The target is the heme-degrading monooxygenase HmoA from Pseudomonadota: MTEPSDNSRIYRLDKFVVPNPARGEFLARVRETHQLLKELPGFIRDFLMERSHTDDSFILVTLVEWQDEESIRNARAAVMDMHRKTEFDTREILARLGIEADIGNYRIAGD

The starting binder is a nanobody: QLQLVESGGGLVQAGGSLRLSCTASGSTSWMGWFRQGPGKEREFVASIVISNGKTYYADSVKGRFTISRDNAKNTLYLQMNSLKSEDTAVYYCAAVAAGNEDIVVLHWGKGTRVTVSS

Folding the sequences together gives this model.
């Protein structure tokens, strides 16, 4: 099995702990952001995945694969521009809805 | 470790006022109030973004509650006016620590009880 080289690949993985009442508002915003990302240069693929957490919450994991660091840097700028135009403040939304987050950019682990 | 200490809860008659305070042990990027009434889920009340002072309120408290902050004292306030029996709850201060933009973890106070008698 041979995979294309992924030395330059960057993976953005976001883990959210989401209270059930926040599901509708939060997922709508995540889907809107991912629609923008799909149009950007260097976007490869995305996944939105979820599981049960407590009786009152679920976990959402979002993963986006980018071609290289330049691509994810440009994507961050585009998302910030969209947020400015729509008066969206990501940290305020997360905190107000009671959503905890752990966000990171990853490379494939090396030898 | 960020610690939050609330004060100002108590018993008050409907129509009355109460002011809650919360002091944070360290720098925050966001502070807010949540409440949990008997047998109910915890719900958002009000918040403030520290960098720009922008405030947000739940619809149920708009016009009655005012959130404010004293940056020098690292203290958050909630002025509650025109209190109703449905405002009876344990009020929790919550905050997000400054400095790590990749982590959103809500730090919680132990809560302060507000009882509104009819």
């Amino acid at each position: 099995m041979t995979e294309p080289s992924d030395n330059s690949r960057i993976y953005r993985l976001d883990k959210f702990v989401v209270p059930n009442p926040a599901r509708g508002e939060f997922l709508a915003r995540v889907r809107e952001t991912h629609q923008l990302l799909k149009e950007l240069p260097g976007f490869i693929r995305d996944f939105l995945m979820e599981r049960s957490h407590t009786d009152d919450s679920f976990i959402l994991v979002t993963l986006v694969e980018w071609q290289d660091e330049e691509s994810i840097r440009n994507a961050r700028a585009a998302v910030m521009d969209m947020h400015r135009k729509t008066e969206f403040d990501t940290r305020e939304i997360l905190a107000r809805l009671g959503i905890e987050a752990d966000i990171g950019n990853y490379r494939i682990a090396g030898d | 470790q960020l610690q939050l200490v609330e004060s100002g809860g108590g018993l008050v008659q409907a129509g009355g006022s109460l002011r809650l305070s919360c002091t944070a042990s360290g720098s925050t990027s966001w502070m807010g109030w949540f409440r949990q009434g008997p047998g109910k889920e915890r719900e958002f009340v009000a918040s403030i973004v520290i960098s720009n002072g922008k405030t947000y309120y739940a619809d149920s408290v708009k016009g009655r509650f005012t959130i404010s902050r004293d940056n020098a004292k690292n203290t958050l306030y909630l002025q509650m006016n025109s209190l109703k029996s449905e405002d009876t709850a344990v009020y929790y201060c919550a905050a997000v620590a400054a400095g790590n933009e990749d982590i959103v973890v809500l730090h919680w106070g132990k809560g302060t009880r507000v009882t509104v008698s009819s």

The site comprises a target helix bearing R91, E92, L94, A95 and R96, a strand from E100 to I103, and nearby loops. Binder W30, F44, V49 and Y56 lie against the helix, while binder D102 and V104 pair with the strand's backbone. Numbering is sequential along each chain, not by an antibody scheme.

All structures and binding effects here are computed, not measured. Each trial modifies the reference, the best design so far, and its substitutions are kept only if predicted binding improves.

Trial 1 is V104I. The valine touches target L94 and A101 and shares a backbone hydrogen bond with A101. Predicted binding stays about where it was. Isoleucine makes the same contacts, and a new salt bridge from binder E101 to target R76 brings no evident benefit.

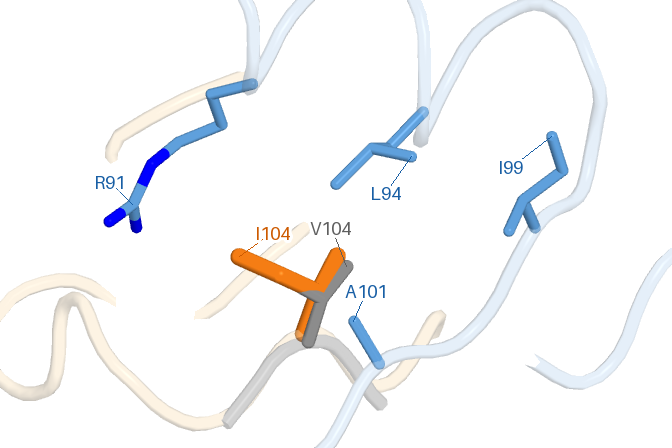
V104I, with the old side chain gray, the new one orange, and target R91, L94, I99 and A101 blue. Each close-up shows one of several predicted models, with close polar atoms joined by dashes; the text counts only contacts that most of the models share.

Trial 2 is V49I/E101P/V105K. V49 rests against target E92, while E101 and V105 graze target R91 and E100, respectively. Carrying these, the binder is predicted to be stronger, and it becomes the reference. I49 still meets E92, P101 has no steady contact, and K105 only skims E100. The contacts do not explain the gain, though a more positive loop may suit the acidic target strand.

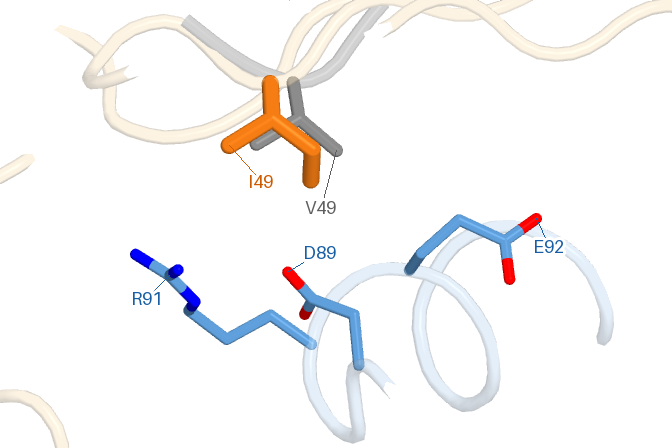
V49I beside target D89, R91 and E92.

Trial 3 is S51T/K54V/Y56R. S51 and K54 brush target R91 and E87, and Y56 lies against target E92. After these substitutions, computed affinity is about the same. T51 and V54 make no lasting contact. R56 forms a salt bridge with E92 but also presses against target R96, so repulsion may offset attraction.

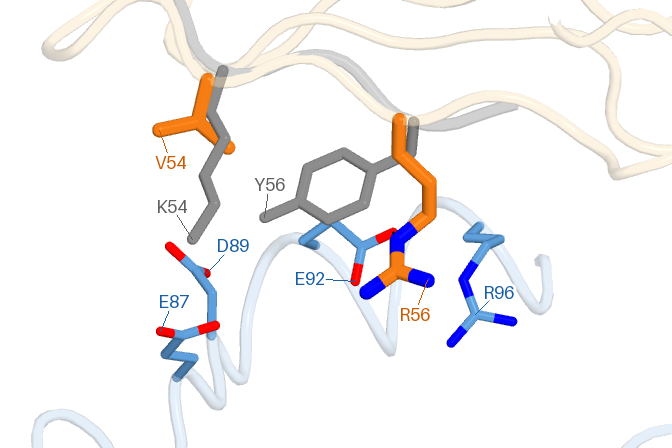
Y56R and K54V with target E87, D89, E92 and R96.

Trial 4 is D102Y/V104I, at the residues whose backbones pair with target I103 and A101. Relative to the reference, this makes a roughly equivalent binder in the model. Both hydrogen bonds and the packing persist, suggesting that the pairing tolerates these side chains.

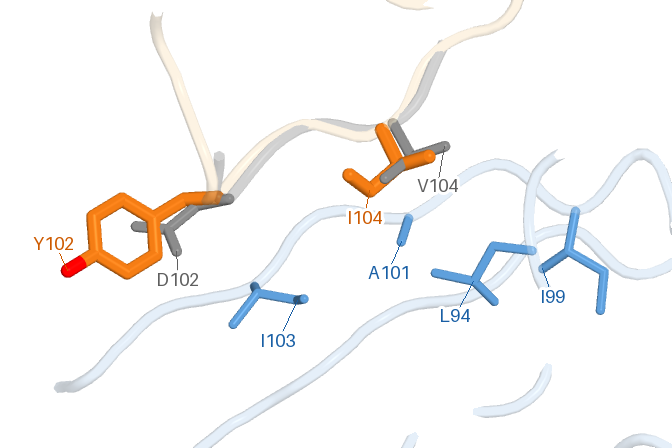
V104I and D102Y with target L94, I99, A101 and I103.

Trial 5 is Y56F/D102K/V104Y, covering the same two pairing residues and the tyrosine against target E92. The combination sharply weakens predicted affinity, and the binder cannot be placed reliably. Tyrosine may be too bulky at 104, but this trial cannot apportion the loss.

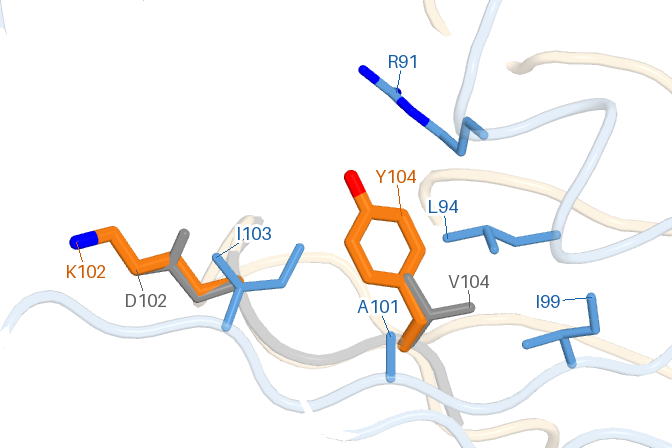
V104Y and D102K with target R91, L94, I99, A101 and I103.

Trial 6 is P101E/V104I. P101 has no regular partner, and V104 sits against target L94 and A101. The modelled effect on binding is about neutral. E101 grazes target R91 and I104 keeps the valine's contacts, so the proline appears dispensable here.

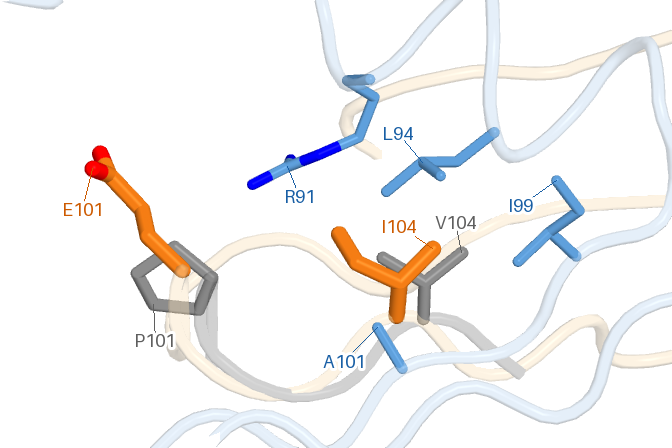
V104I and P101E with target R91, L94, I99 and A101.

Trial 7 is D102K alone. The aspartate lies against target I103 and pairs with its backbone. The substitution pushes predicted binding downward and leaves no dependable bound structure. Since tyrosine is tolerated in trial 4, the likelier problem is the added positive charge rather than the missing acid.

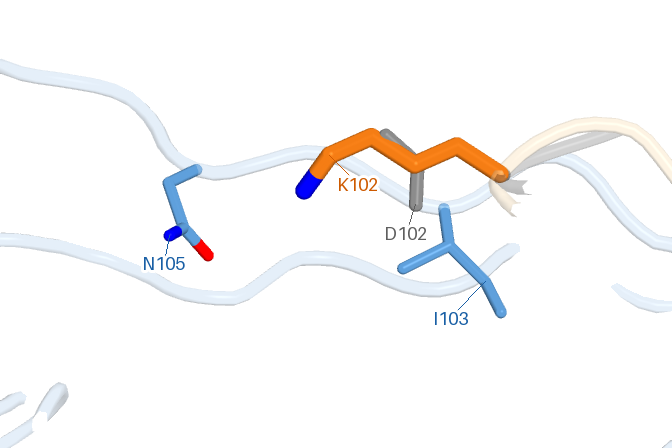
D102K beside target I103 and N105.

Trial 8 is V104P/K105D. V104 hydrogen-bonds to target A101, and K105 skims target E100. Carrying this pair, the binder is expected to be far weaker, and its placement is uncertain. Proline lacks the backbone NH used in strand pairing, and aspartate may repel E100; either could contribute.

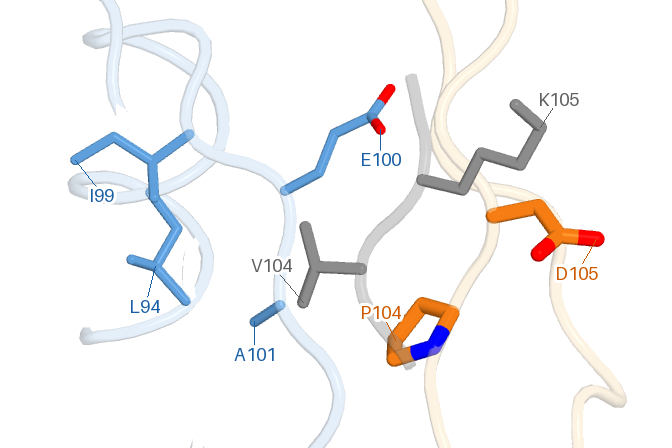
V104P/K105D laid onto the reference pose, with target L94, I99, E100 and A101.

Trial 9 is S29D/I103K. In the reference, S29 has no steady contact and binder I103 leans on target D102. After these substitutions, predicted affinity is higher, and the variant becomes the reference. D29 forms a salt bridge with target R91, while K103 stays against target D102. Binder W30 and I49 gain contacts with target E92 and D89, and binder N100 gains a backbone hydrogen bond to R91. Both new charges face opposite ones, which plausibly explains their joint benefit.

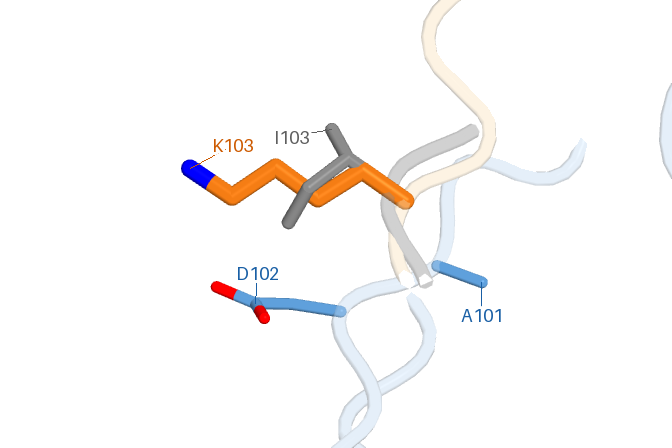
I103K beside target A101 and D102.

Trial 10 is V96A, at a valine that only lightly touches target R91 and A95. Relative to the reference, this makes a poorer binder in the model. Alanine loses touch with the target, and the contacts just gained by D29, W30 and N100 disappear, although binder S51 now hydrogen-bonds to R91. The valine may support the surrounding binder loops.

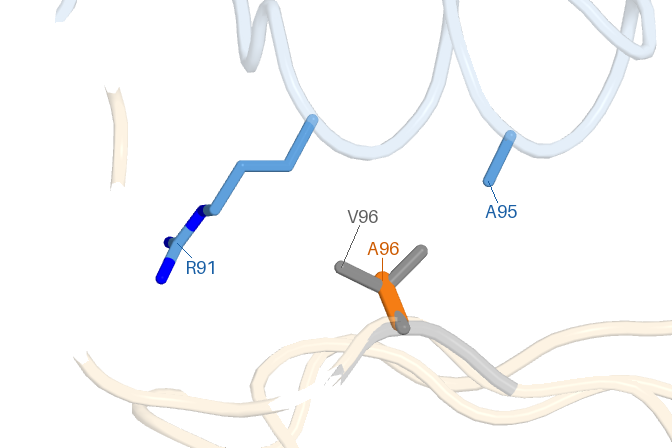
V96A beside target R91 and A95.

Trial 11 is V104F, replacing the valine against target L94 and A101. It weakens computed affinity. The ring keeps those contacts and also reaches target R91 and A95, but binder W30 leaves target E92 and binder N100 loses its bond to R91. The extra bulk seems to disturb its neighbours.

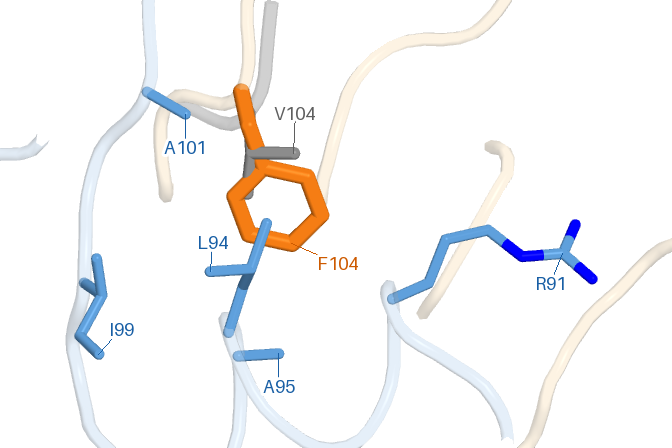
V104F among target R91, L94, A95, I99 and A101.

Trial 12 is D29S/D102Y/K103I. D29 bridges to target R91, while binder D102 and K103 contact target I103 and D102, respectively. The predicted effect on binding is detrimental. The strand contacts survive, but S29 offers R91 a hydrogen bond and packing instead of a salt bridge. Given the earlier tolerance of D102Y, undoing trial 9 is the likely cause.

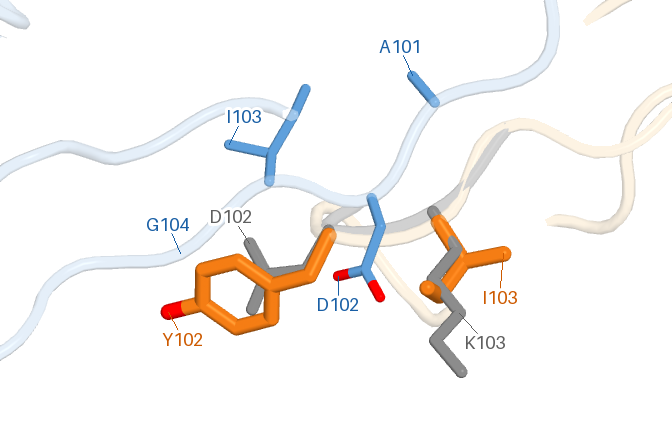
D102Y and K103I with target A101, D102, I103 and G104.

Trial 13 is D102N/V104K, again at the residues paired with target I103 and A101. It pushes predicted binding steeply downward, with no trustworthy pose. Burying a charge beside target L94 is probably costly, though the asparagine's share is unknown.

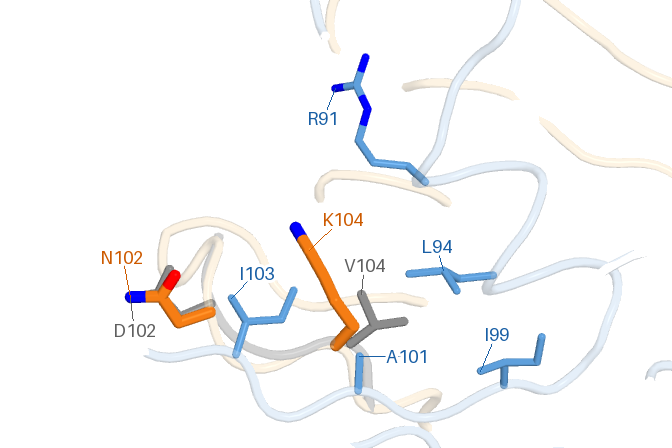
V104K and D102N with target R91, L94, I99, A101 and I103.

Trial 14 is D29S/K103T/V104F. The old residues engage target R91, D102 and the L94/A101 patch, respectively. Carrying these substitutions, the binder is predicted to be weaker. S29 and T103 scarcely reach the target, and F104 spreads as in trial 11, with the same losses at W30 and N100. Lost charge pairing and crowding may both matter.

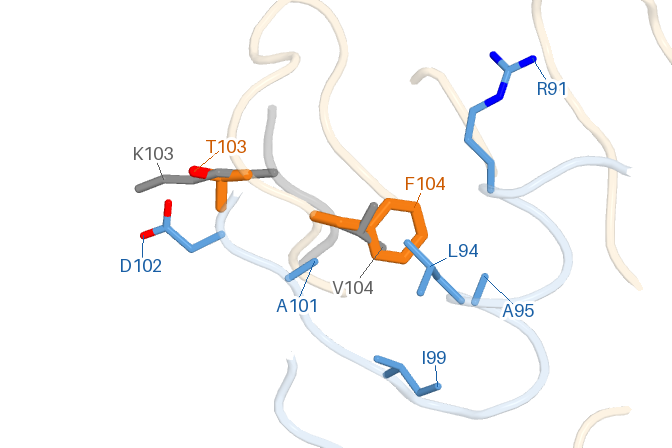
V104F and K103T with target R91, L94, A95, I99, A101 and D102.

Trial 15 is I49V, restoring the starting residue where isoleucine touches target D89 and E92. Afterward, computed affinity is higher, and this becomes the reference. V49 keeps only E92, while binder P101 gains a backbone hydrogen bond to target R91 and V104 now touches that arginine too. The smaller side chain may let the helix settle more snugly.

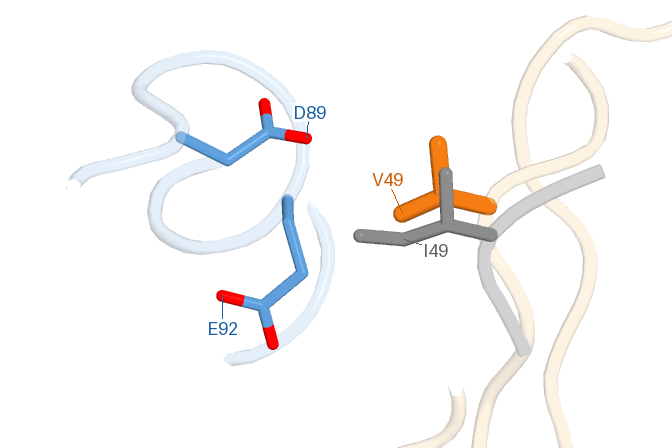
I49V beside target D89 and E92.

Trial 16 is S47V/N100D/V104I. S47 and N100 graze target E92 and R91, and V104 contacts target R91, L94 and A101. Relative to the reference, the modelled binder is far poorer. The pose shifts: V47 meets target A95, D100 has no stable partner, and I104 retains only A101. Binder W30 and V49 lose E92, and P101 loses R91. V104I is tolerated in earlier backgrounds, so suspicion falls on S47V or N100D.

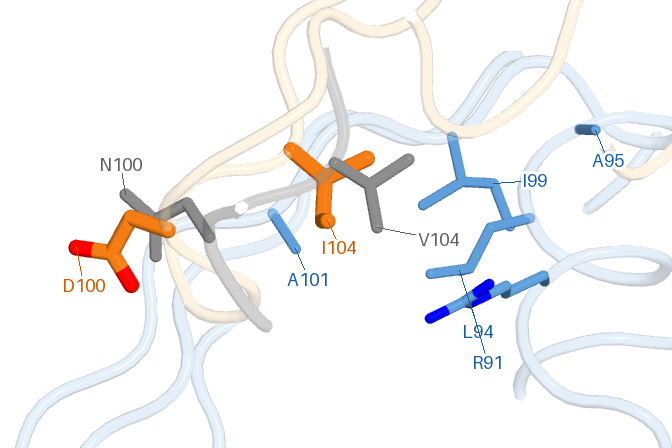
V104I and N100D with target R91, L94, A95, I99 and A101.

Trial 17 is Y56H/V104R. Y56 rests on target E92, and V104 nestles among target R91, L94 and A101. The predicted effect on binding is severely detrimental, and no reliable complex emerges. Arginine at 104 would put bulk and charge on a nonpolar patch beside R91, though Y56H may also contribute.

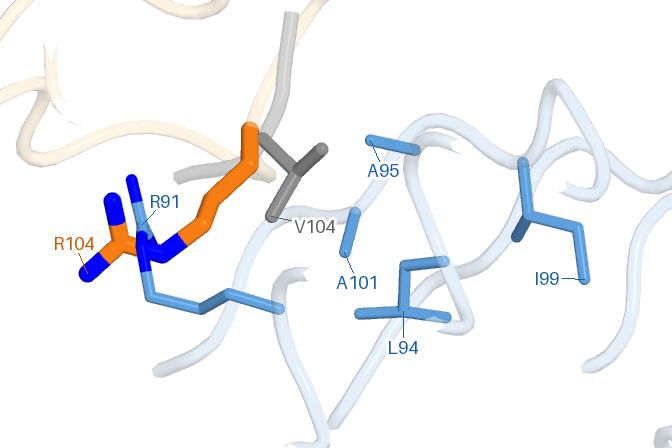
V104R laid onto the reference pose, with target R91, L94, A95, I99 and A101.

The best design is that of trial 15, which carries S29D/E101P/I103K/V105K relative to the start. It is predicted to bind far better than the start, with moderate confidence in its interface.

Its sequence is: QLQLVESGGGLVQAGGSLRLSCTASGSTDWMGWFRQGPGKEREFVASIVISNGKTYYADSVKGRFTISRDNAKNTLYLQMNSLKSEDTAVYYCAAVAAGNPDKVKLHWGKGTRVTVSS

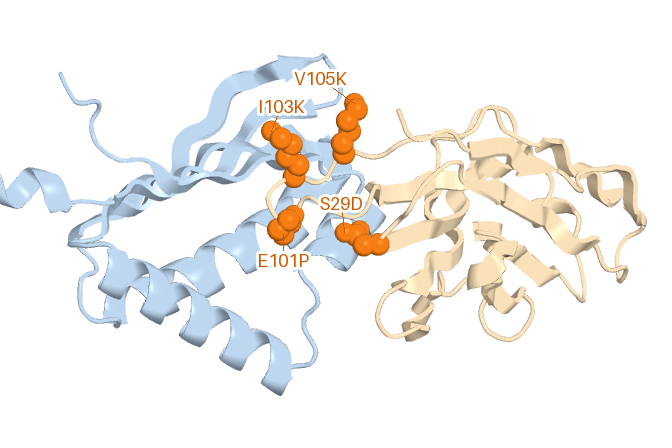
The final complex, with the target pale blue, the binder pale orange, and side chains that differ from the start as orange spheres.

Against this target, the predictions favor backbone pairing from binder positions 102 and 104 to target I103 and A101. Position 104 suits a compact, branched hydrophobe: valine, or in some backgrounds isoleucine. Every variant with an aromatic, a positive charge or proline there fares worse, though among these only phenylalanine is tested alone. Position 102 accepts aspartate or tyrosine but disfavors lysine.

Around that core, the predictions favor complementary charges, with binder D29 facing target R91 and binder K103 facing target D102, a benefit seen as a pair. Binder W30, F34, F44, Y56 and L106 cover the helix with aromatic and aliphatic side chains. Valine is preferred to isoleucine at binder position 49 and to alanine at 96. Extra bulk is best avoided where it adds local contacts at the expense of those with target R91 and E92.